# Designing a minibinder against a ferritin-like protein

The target was a ferritin-like domain-containing protein from Bacteroidota.

Target sequence: MKKQESKTSNMQMEESGLKNLFKDELKDIYWAEKHLAKALPKMAKGATSEELRTSIEQHLTETENQIARLEQVFEILGVKAAGKKCEAMEGLVEEGKTMLEETETGSMTRDAAIISSAQKIEHYEIASYGTLRTLANTLGLTEAANLLEQTLNEEKNTDVKLTQIAESFVNESAGSEKE

The starting binder had 76 residues: QLSEDFFESASSRARSLLEDLRRGERSAAEVGQQMRIILRVPISFAADDPDDADYLAAFLRRFAADYDEFLRLVRQ

Backbone model:
């Protein structure tokens, strides 16, 4: 009982503060991933380009795996997996829904709008997982940090793919205009 | 509705995996793994939104039929 030093108590309090932040941000991204997974099928259906549709469908599979991976992180913490509403992702998904409603089915403008919405979502996730990976490392949770980094890299790869599709889309349009 | 599109997509993806297996385009191990993933996420949604319970129930009935077909194909 009296083995604990004042220094030990202060370290526990400081890590407890960061650990609480980590748990809150983890619950936030867990909710966000589930919300995104629900939205991805409609986003894929809206795509005109097969390349874009297939990319979004592949990302849905990745997102499902990432949800499972977050559950592993919760298990490492000894915390029940639970979501905390992510206002940012809710807003981003709603903007994507609005863009689909405001663009014409089968148009290249719709694909540009889908890519715009999807890339905003990816950058939110890149920032979120970057923060989570850093917090996990700071807390000495190396296994959790490795899992979060795996997802961070997957989100970065998705962002690169979306940029490549957008650049191919622009190049194809410019080629059509060369006459 | 996002939920309706998601559960319809999940059923469609499960059936696509069965077609890939029939054509020999994917191994039984790959298809089984992917079908288990397709099942897992919808189950978590019912805790979050009561409206998802009906979609989940309908999905589970379709998925059970598709999974029975998977098992039949693996035994061939």

The target's site was helical, with a small nonpolar patch (Ala37, Pro41, Leu60, Ile67) bordered by lysines (Lys34, Lys38, Lys42, Lys45) and glutamates (Glu64, Glu71).

All structures and shifts in binding were computed, and none was checked by experiment. Each variant was made from, and compared with, the baseline, meaning the best binder so far.

## 1. Phe6→Tyr + Leu39→Arg

In the binder's first helix, Phe6 lay against target Ala37, Lys38 and Pro41; Leu39, in its second, had no lasting target contact. Predicted binding was greatly improved, and this variant became the baseline.

Tyr6 kept the ring's contacts and added packing and a hydrogen bond with target Glu64, while binder Leu2 reached target Lys97. The hydroxyl plausibly suited the patch's acidic edge, although the two changes were not separated.

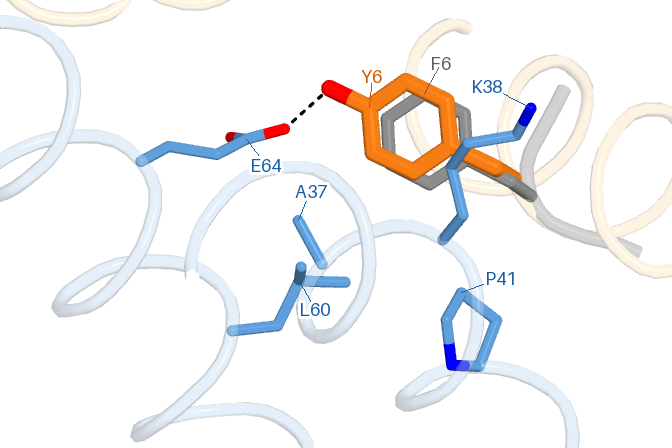
Phe6→Tyr near target Ala37, Lys38, Pro41 and Glu64, with the old side chain gray, the new one orange and target residues blue. Dashes in these pictures mark polar contacts in a single prediction; the text goes by what most predictions agree on, which may be fewer bonds.

## 2. Tyr6→Asp + Phe45→Asn

Binder Tyr6 linked the patch to target Glu64, and Phe45, in the second helix, rested on target Lys34 and Lys38. The variant ranked far lower and was discarded.

No reliable binding arrangement emerged. Replacing both rings with short polar groups probably removed too much nonpolar surface.

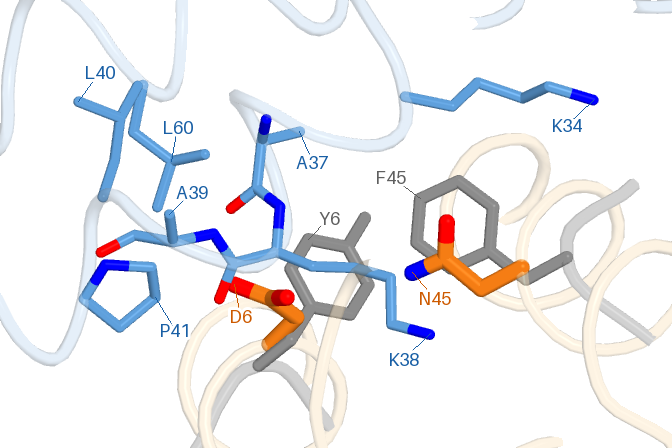
Tyr6→Asp + Phe45→Asn laid onto the earlier pose, near target Lys34, Lys38 and Pro41.

## 3. Arg40→Val + Ser44→Glu

On the binder's second helix, Arg40 formed a salt bridge with target Glu71, and Ser44 grazed target Tyr30 and Lys34. Predicted binding was sharply reduced, so the baseline stood.

Val40 scarcely reached Glu71. Glu44 hydrogen-bonded to Tyr30 but brought its negative charge near Glu71. That target carboxylate had traded a polar partner for a repelling neighbor, a likely source of the loss.

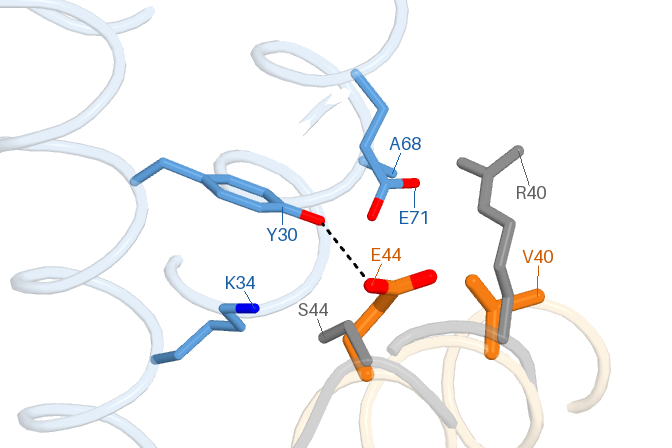
Arg40→Val + Ser44→Glu beside target Tyr30, Lys34 and Glu71.

## 4. Phe45→Ile

Binder Phe45 leaned on target Lys34 and Lys38. With isoleucine there, the design ranked far higher and became the baseline.

Ile45 touched the same lysines. Binder Ser44 gained a hydrogen bond to target Glu71, and binder Leu2 left target Lys97. Lysine stems offer nonpolar surface, and the smaller, branched side chain may have fitted them better than a ring.

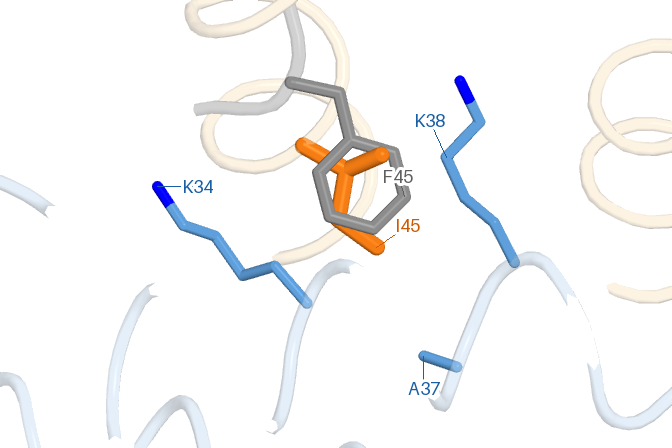
Phe45→Ile with target Lys34, Ala37 and Lys38.

## 5. Leu2→Met + Ala65→Ile

Near the binder's amino terminus, Leu2 contacted target Lys38, Ala39 and Lys42; Ala65, in the third helix, had no stable target partner. This pair ranked far lower and was dropped.

The binder shifted, and neither new residue held the target. Binder Ser3 lost its hydrogen bond to target Lys38, Asp5 its salt bridge to target Lys45, and Arg40 its packing against target Glu71. Added bulk at binder position 65 might have disturbed the helices, but neither change was tested alone.

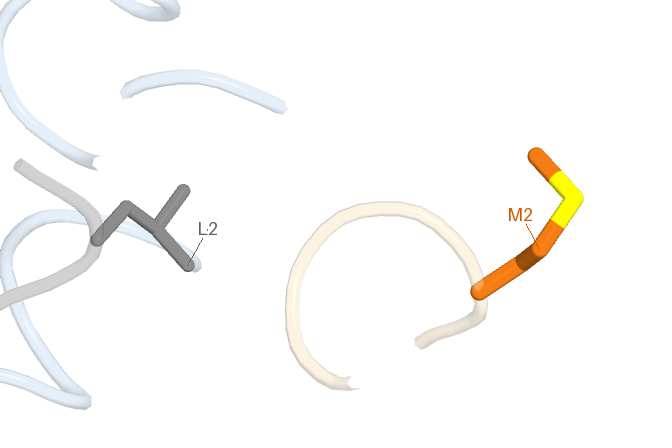
Leu2→Met, with the old binder laid onto the new pose and no target residue near enough to draw.

## 6. Tyr6→Phe + Arg72→Glu

Binder Tyr6 hydrogen-bonded to target Glu64, whereas Arg72, in the third helix, made no persistent contact. Predicted binding was reduced, and the baseline was retained.

Phe6 still covered target Ala37, Lys38 and Pro41 but lost Glu64; Glu72 stayed off the interface. Mirroring variant 1, this suggested that the hydroxyl mattered, though the charge reversal could have contributed.

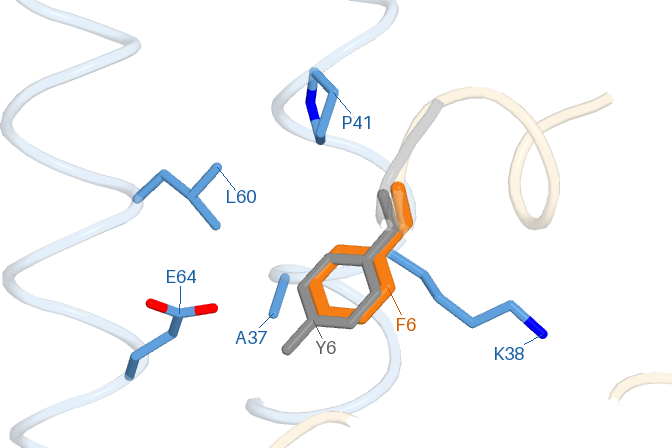
Tyr6→Phe among target Ala37, Lys38, Pro41 and Glu64.

## 7. Glu8→Val + Ser44→Asn

Glu8, in the binder's first helix, had no regular target contact, and Ser44 hydrogen-bonded to target Glu71. The variant ranked lower and was set aside.

Asn44 preserved that bond and Val8 found no partner, while binder Arg40 stopped packing against Glu71. Crowding by asparagine or valine's weaker helix preference might have been responsible.

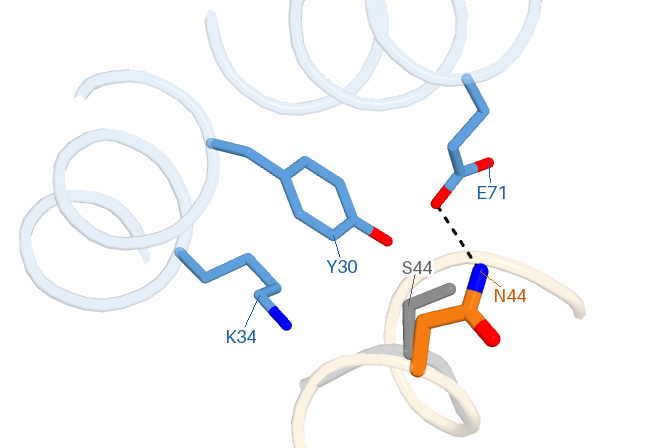
Ser44→Asn near target Tyr30, Lys34 and Glu71.

## 8. Leu2→Met + Ser3→Gly + Ser9→Ala

Along the binder's first helix, Leu2 touched target Lys38, Ala39 and Lys42, Ser3 hydrogen-bonded to Lys38, and Ser9 met target Pro41. Predicted binding was essentially unchanged, leaving the baseline in place.

Met2 kept Lys38 and Ala39, Gly3 lost the hydrogen bond, and Ala9 still met Pro41. Binder Tyr6 exchanged Pro41 for target Leu60, and binder Arg13 reached target Thr61. Both serine hydroxyls appeared dispensable here.

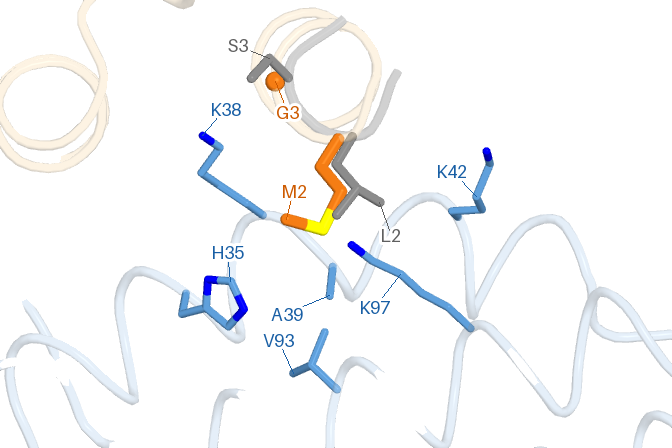
Leu2→Met + Ser3→Gly near target Lys38, Ala39 and Lys42.

## 9. Leu2→Met + Ser3→Gly + Arg40→Gln

Binder Leu2 and Ser3 both engaged target Lys38, while Arg40 packed against target Glu71 and paired with its charge. This combination ranked higher and was carried forward.

Met2 and Gly3 behaved as in variant 8, binder Tyr6 slipped off target Pro41, and Gln40 hydrogen-bonded to Glu71. A neutral partner apparently sufficed for that carboxylate. Glutamine could not take sole credit, because variant 8 also differed at position 9.

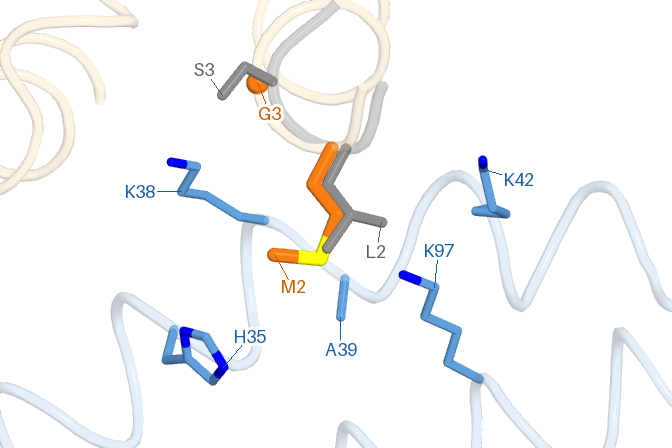
Leu2→Met + Ser3→Gly with target His35, Lys38, Ala39 and Lys42.

## 10. Pro42→Ser + Ser44→Ala

Pro42 sat in the binder's second helix without a sustained target contact, and Ser44 hydrogen-bonded to target Glu71. Predicted binding was improved, making this the baseline.

Ser42 gained no partner, and Ala44 only brushed target Tyr30, Lys34 and Glu71, so contacts did not explain the gain. Removing proline and adding alanine may both have steadied the helix.

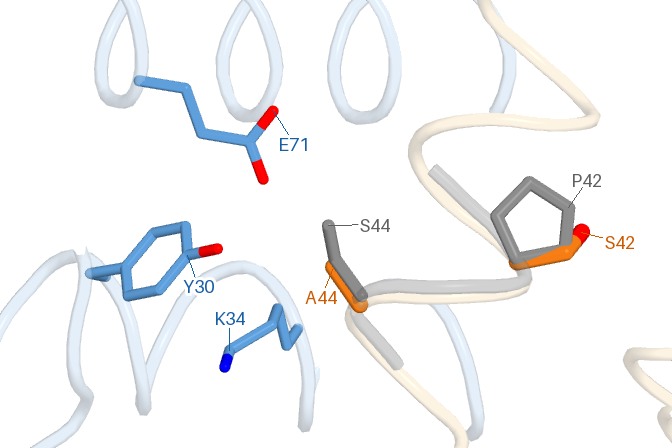
Pro42→Ser + Ser44→Ala with target Tyr30, Lys34 and Glu71.

## 11. Ala44→Gly + Ile45→Thr

Binder Ala44 skimmed the target, while Ile45 lay across target Lys34 and Lys38. The resulting design ranked lower and was not kept.

Gly44 hardly touched Lys34, and Thr45 retained only Lys38. Binder Gln40 gained packing with target Glu71, but binder Ile37 lost target Asn65. Poorer nonpolar coverage and a more flexible helix were both plausible causes.

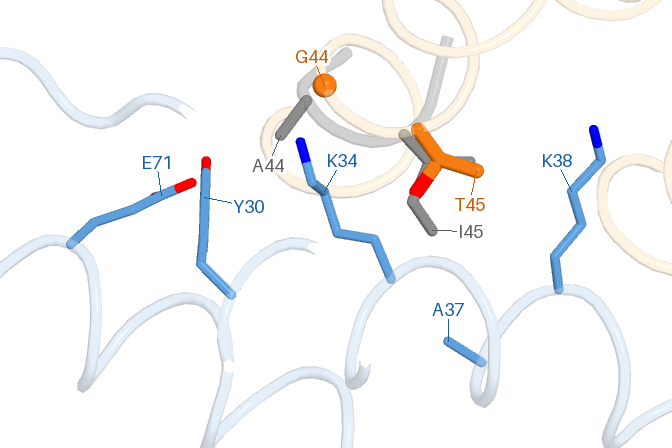
Ala44→Gly + Ile45→Thr beside target Tyr30, Lys34 and Lys38.

## 12. Met2→Ser + Tyr6→Ser + Ser9→Thr

In this baseline, binder Met2 touched target Lys38 and Ala39; Tyr6 spanned target Ala37, Lys38, Pro41 and Glu64; and Ser9 met Pro41. Predicted binding was greatly reduced, and the changes were discarded.

Ser2 made only glancing contact, Ser6 kept just Lys38, and Thr9 stayed on Pro41. Binder Arg13 gained a hydrogen bond to target Thr61. Losing tyrosine's ring and its reach to Glu64 probably contributed, consistent with variants 2 and 6.

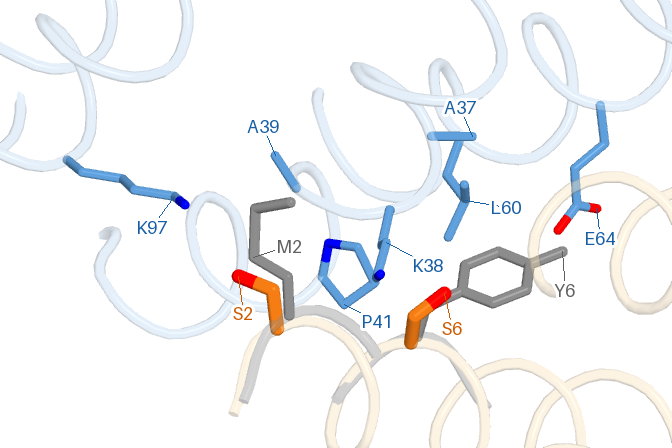
Met2→Ser + Tyr6→Ser with target Lys38, Ala39, Pro41 and Glu64.

## 13. Arg13→Gln + Glu25→Arg

Arg13, in the binder's first helix, lay on target Leu60 and formed a salt bridge with target Glu64; Glu25 occupied a binder loop off the interface. The variant ranked about level, so the baseline remained.

Gln13 hydrogen-bonded to Glu64, and Arg25 found no target partner. Binder Tyr6 picked up Leu60, while binder Ile37 lost target Glu64 and Asn65. Again, an amide seemed an adequate partner for glutamate.

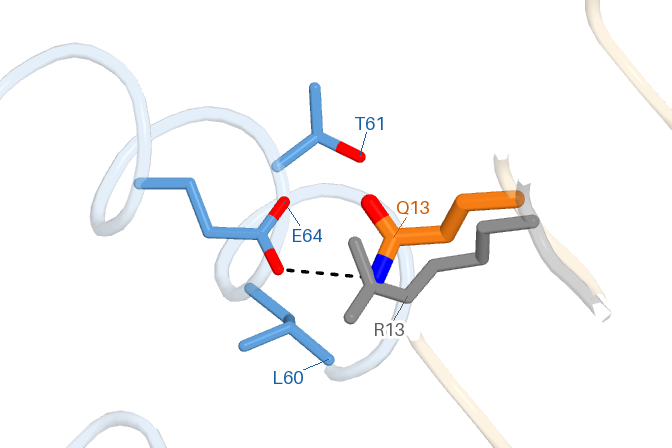
Arg13→Gln near target Leu60, Thr61 and Glu64.

## 14. Ile38→Leu

Ile38, in the binder's second helix, only grazed target Glu64. Leucine left predicted binding about unchanged and was not adopted.

Leu38 was equally peripheral, which probably explained the tolerance. Binder Val41 gained target Ala68, while binder Ile37 lost target Glu64 and Asn65.

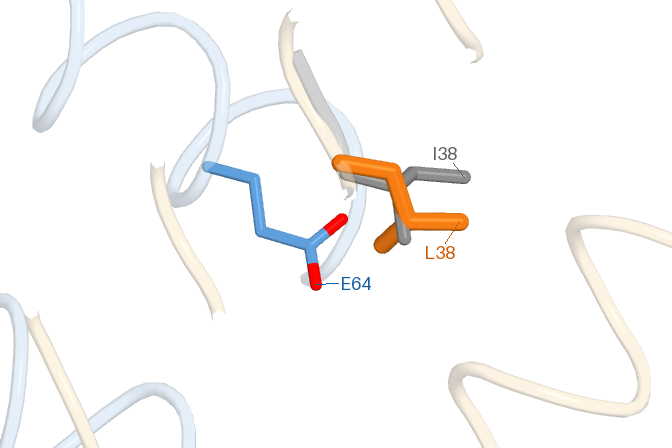
Ile38→Leu beside target Glu64.

## 15. Gln40→Arg + Ala44→Ser

Binder Gln40 hydrogen-bonded to target Glu71, which Ala44 touched only lightly. Restoring the original residues gave a similar ranking, and the baseline stood.

Arg40 recovered its packing and salt bridge with Glu71, and Ser44 its hydrogen bond, without evident benefit. This hinted that Pro42→Ser, still present, had helped in variant 10, although it was never tested alone.

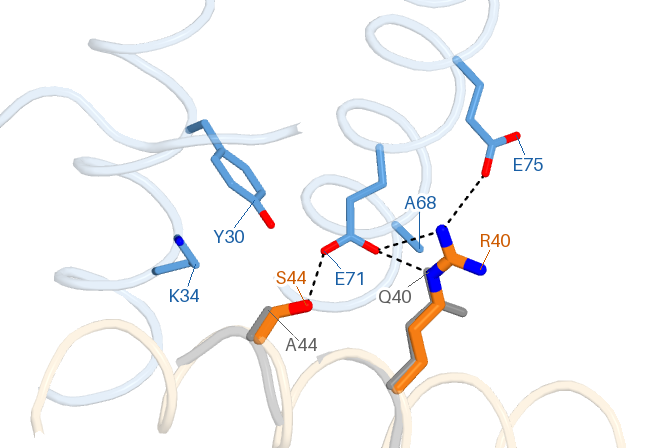
Gln40→Arg + Ala44→Ser near target Tyr30, Lys34 and Glu71.

## What the target wanted from a binder

Variant 10 was the best overall, with predicted binding greatly improved over the start and a confidently modelled interface. It carried Leu2→Met + Ser3→Gly + Phe6→Tyr + Leu39→Arg + Arg40→Gln + Pro42→Ser + Ser44→Ala + Phe45→Ile.

Final sequence: QMGEDYFESASSRARSLLEDLRRGERSAAEVGQQMRIIRQVSIAIAADDPDDADYLAAFLRRFAADYDEFLRLVRQ

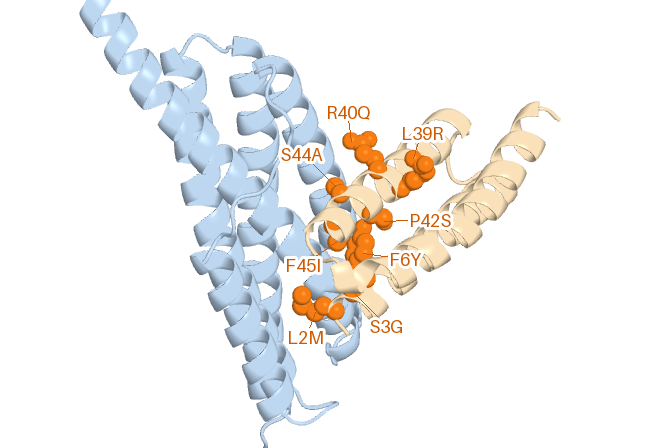
The final complex, with the target pale blue, the binder pale orange and side chains that differ from the start as orange spheres.

The predictions favored two binder anchors: tyrosine at position 6, covering the nonpolar patch and bonding to target Glu64, and isoleucine at 45, lying against target Lys34 and Lys38. Binder Ile37 and Val41 added packing around Glu64. Binder Asp5 paired with target Lys45, Asp48 with target Lys34, and Asp49 and Asp52 with target Lys38, though none of these supporting residues was varied.

Facing the target's glutamates, binder positions 13 and 40 accepted either arginine or glutamine as hydrogen-bond donors. Position 44 suited alanine or serine, and 42 probably did better without proline. The predictions argued, mostly through combined changes, against small polar residues at the anchors, against valine at 40 together with an acid at 44, and possibly against added bulk at 65.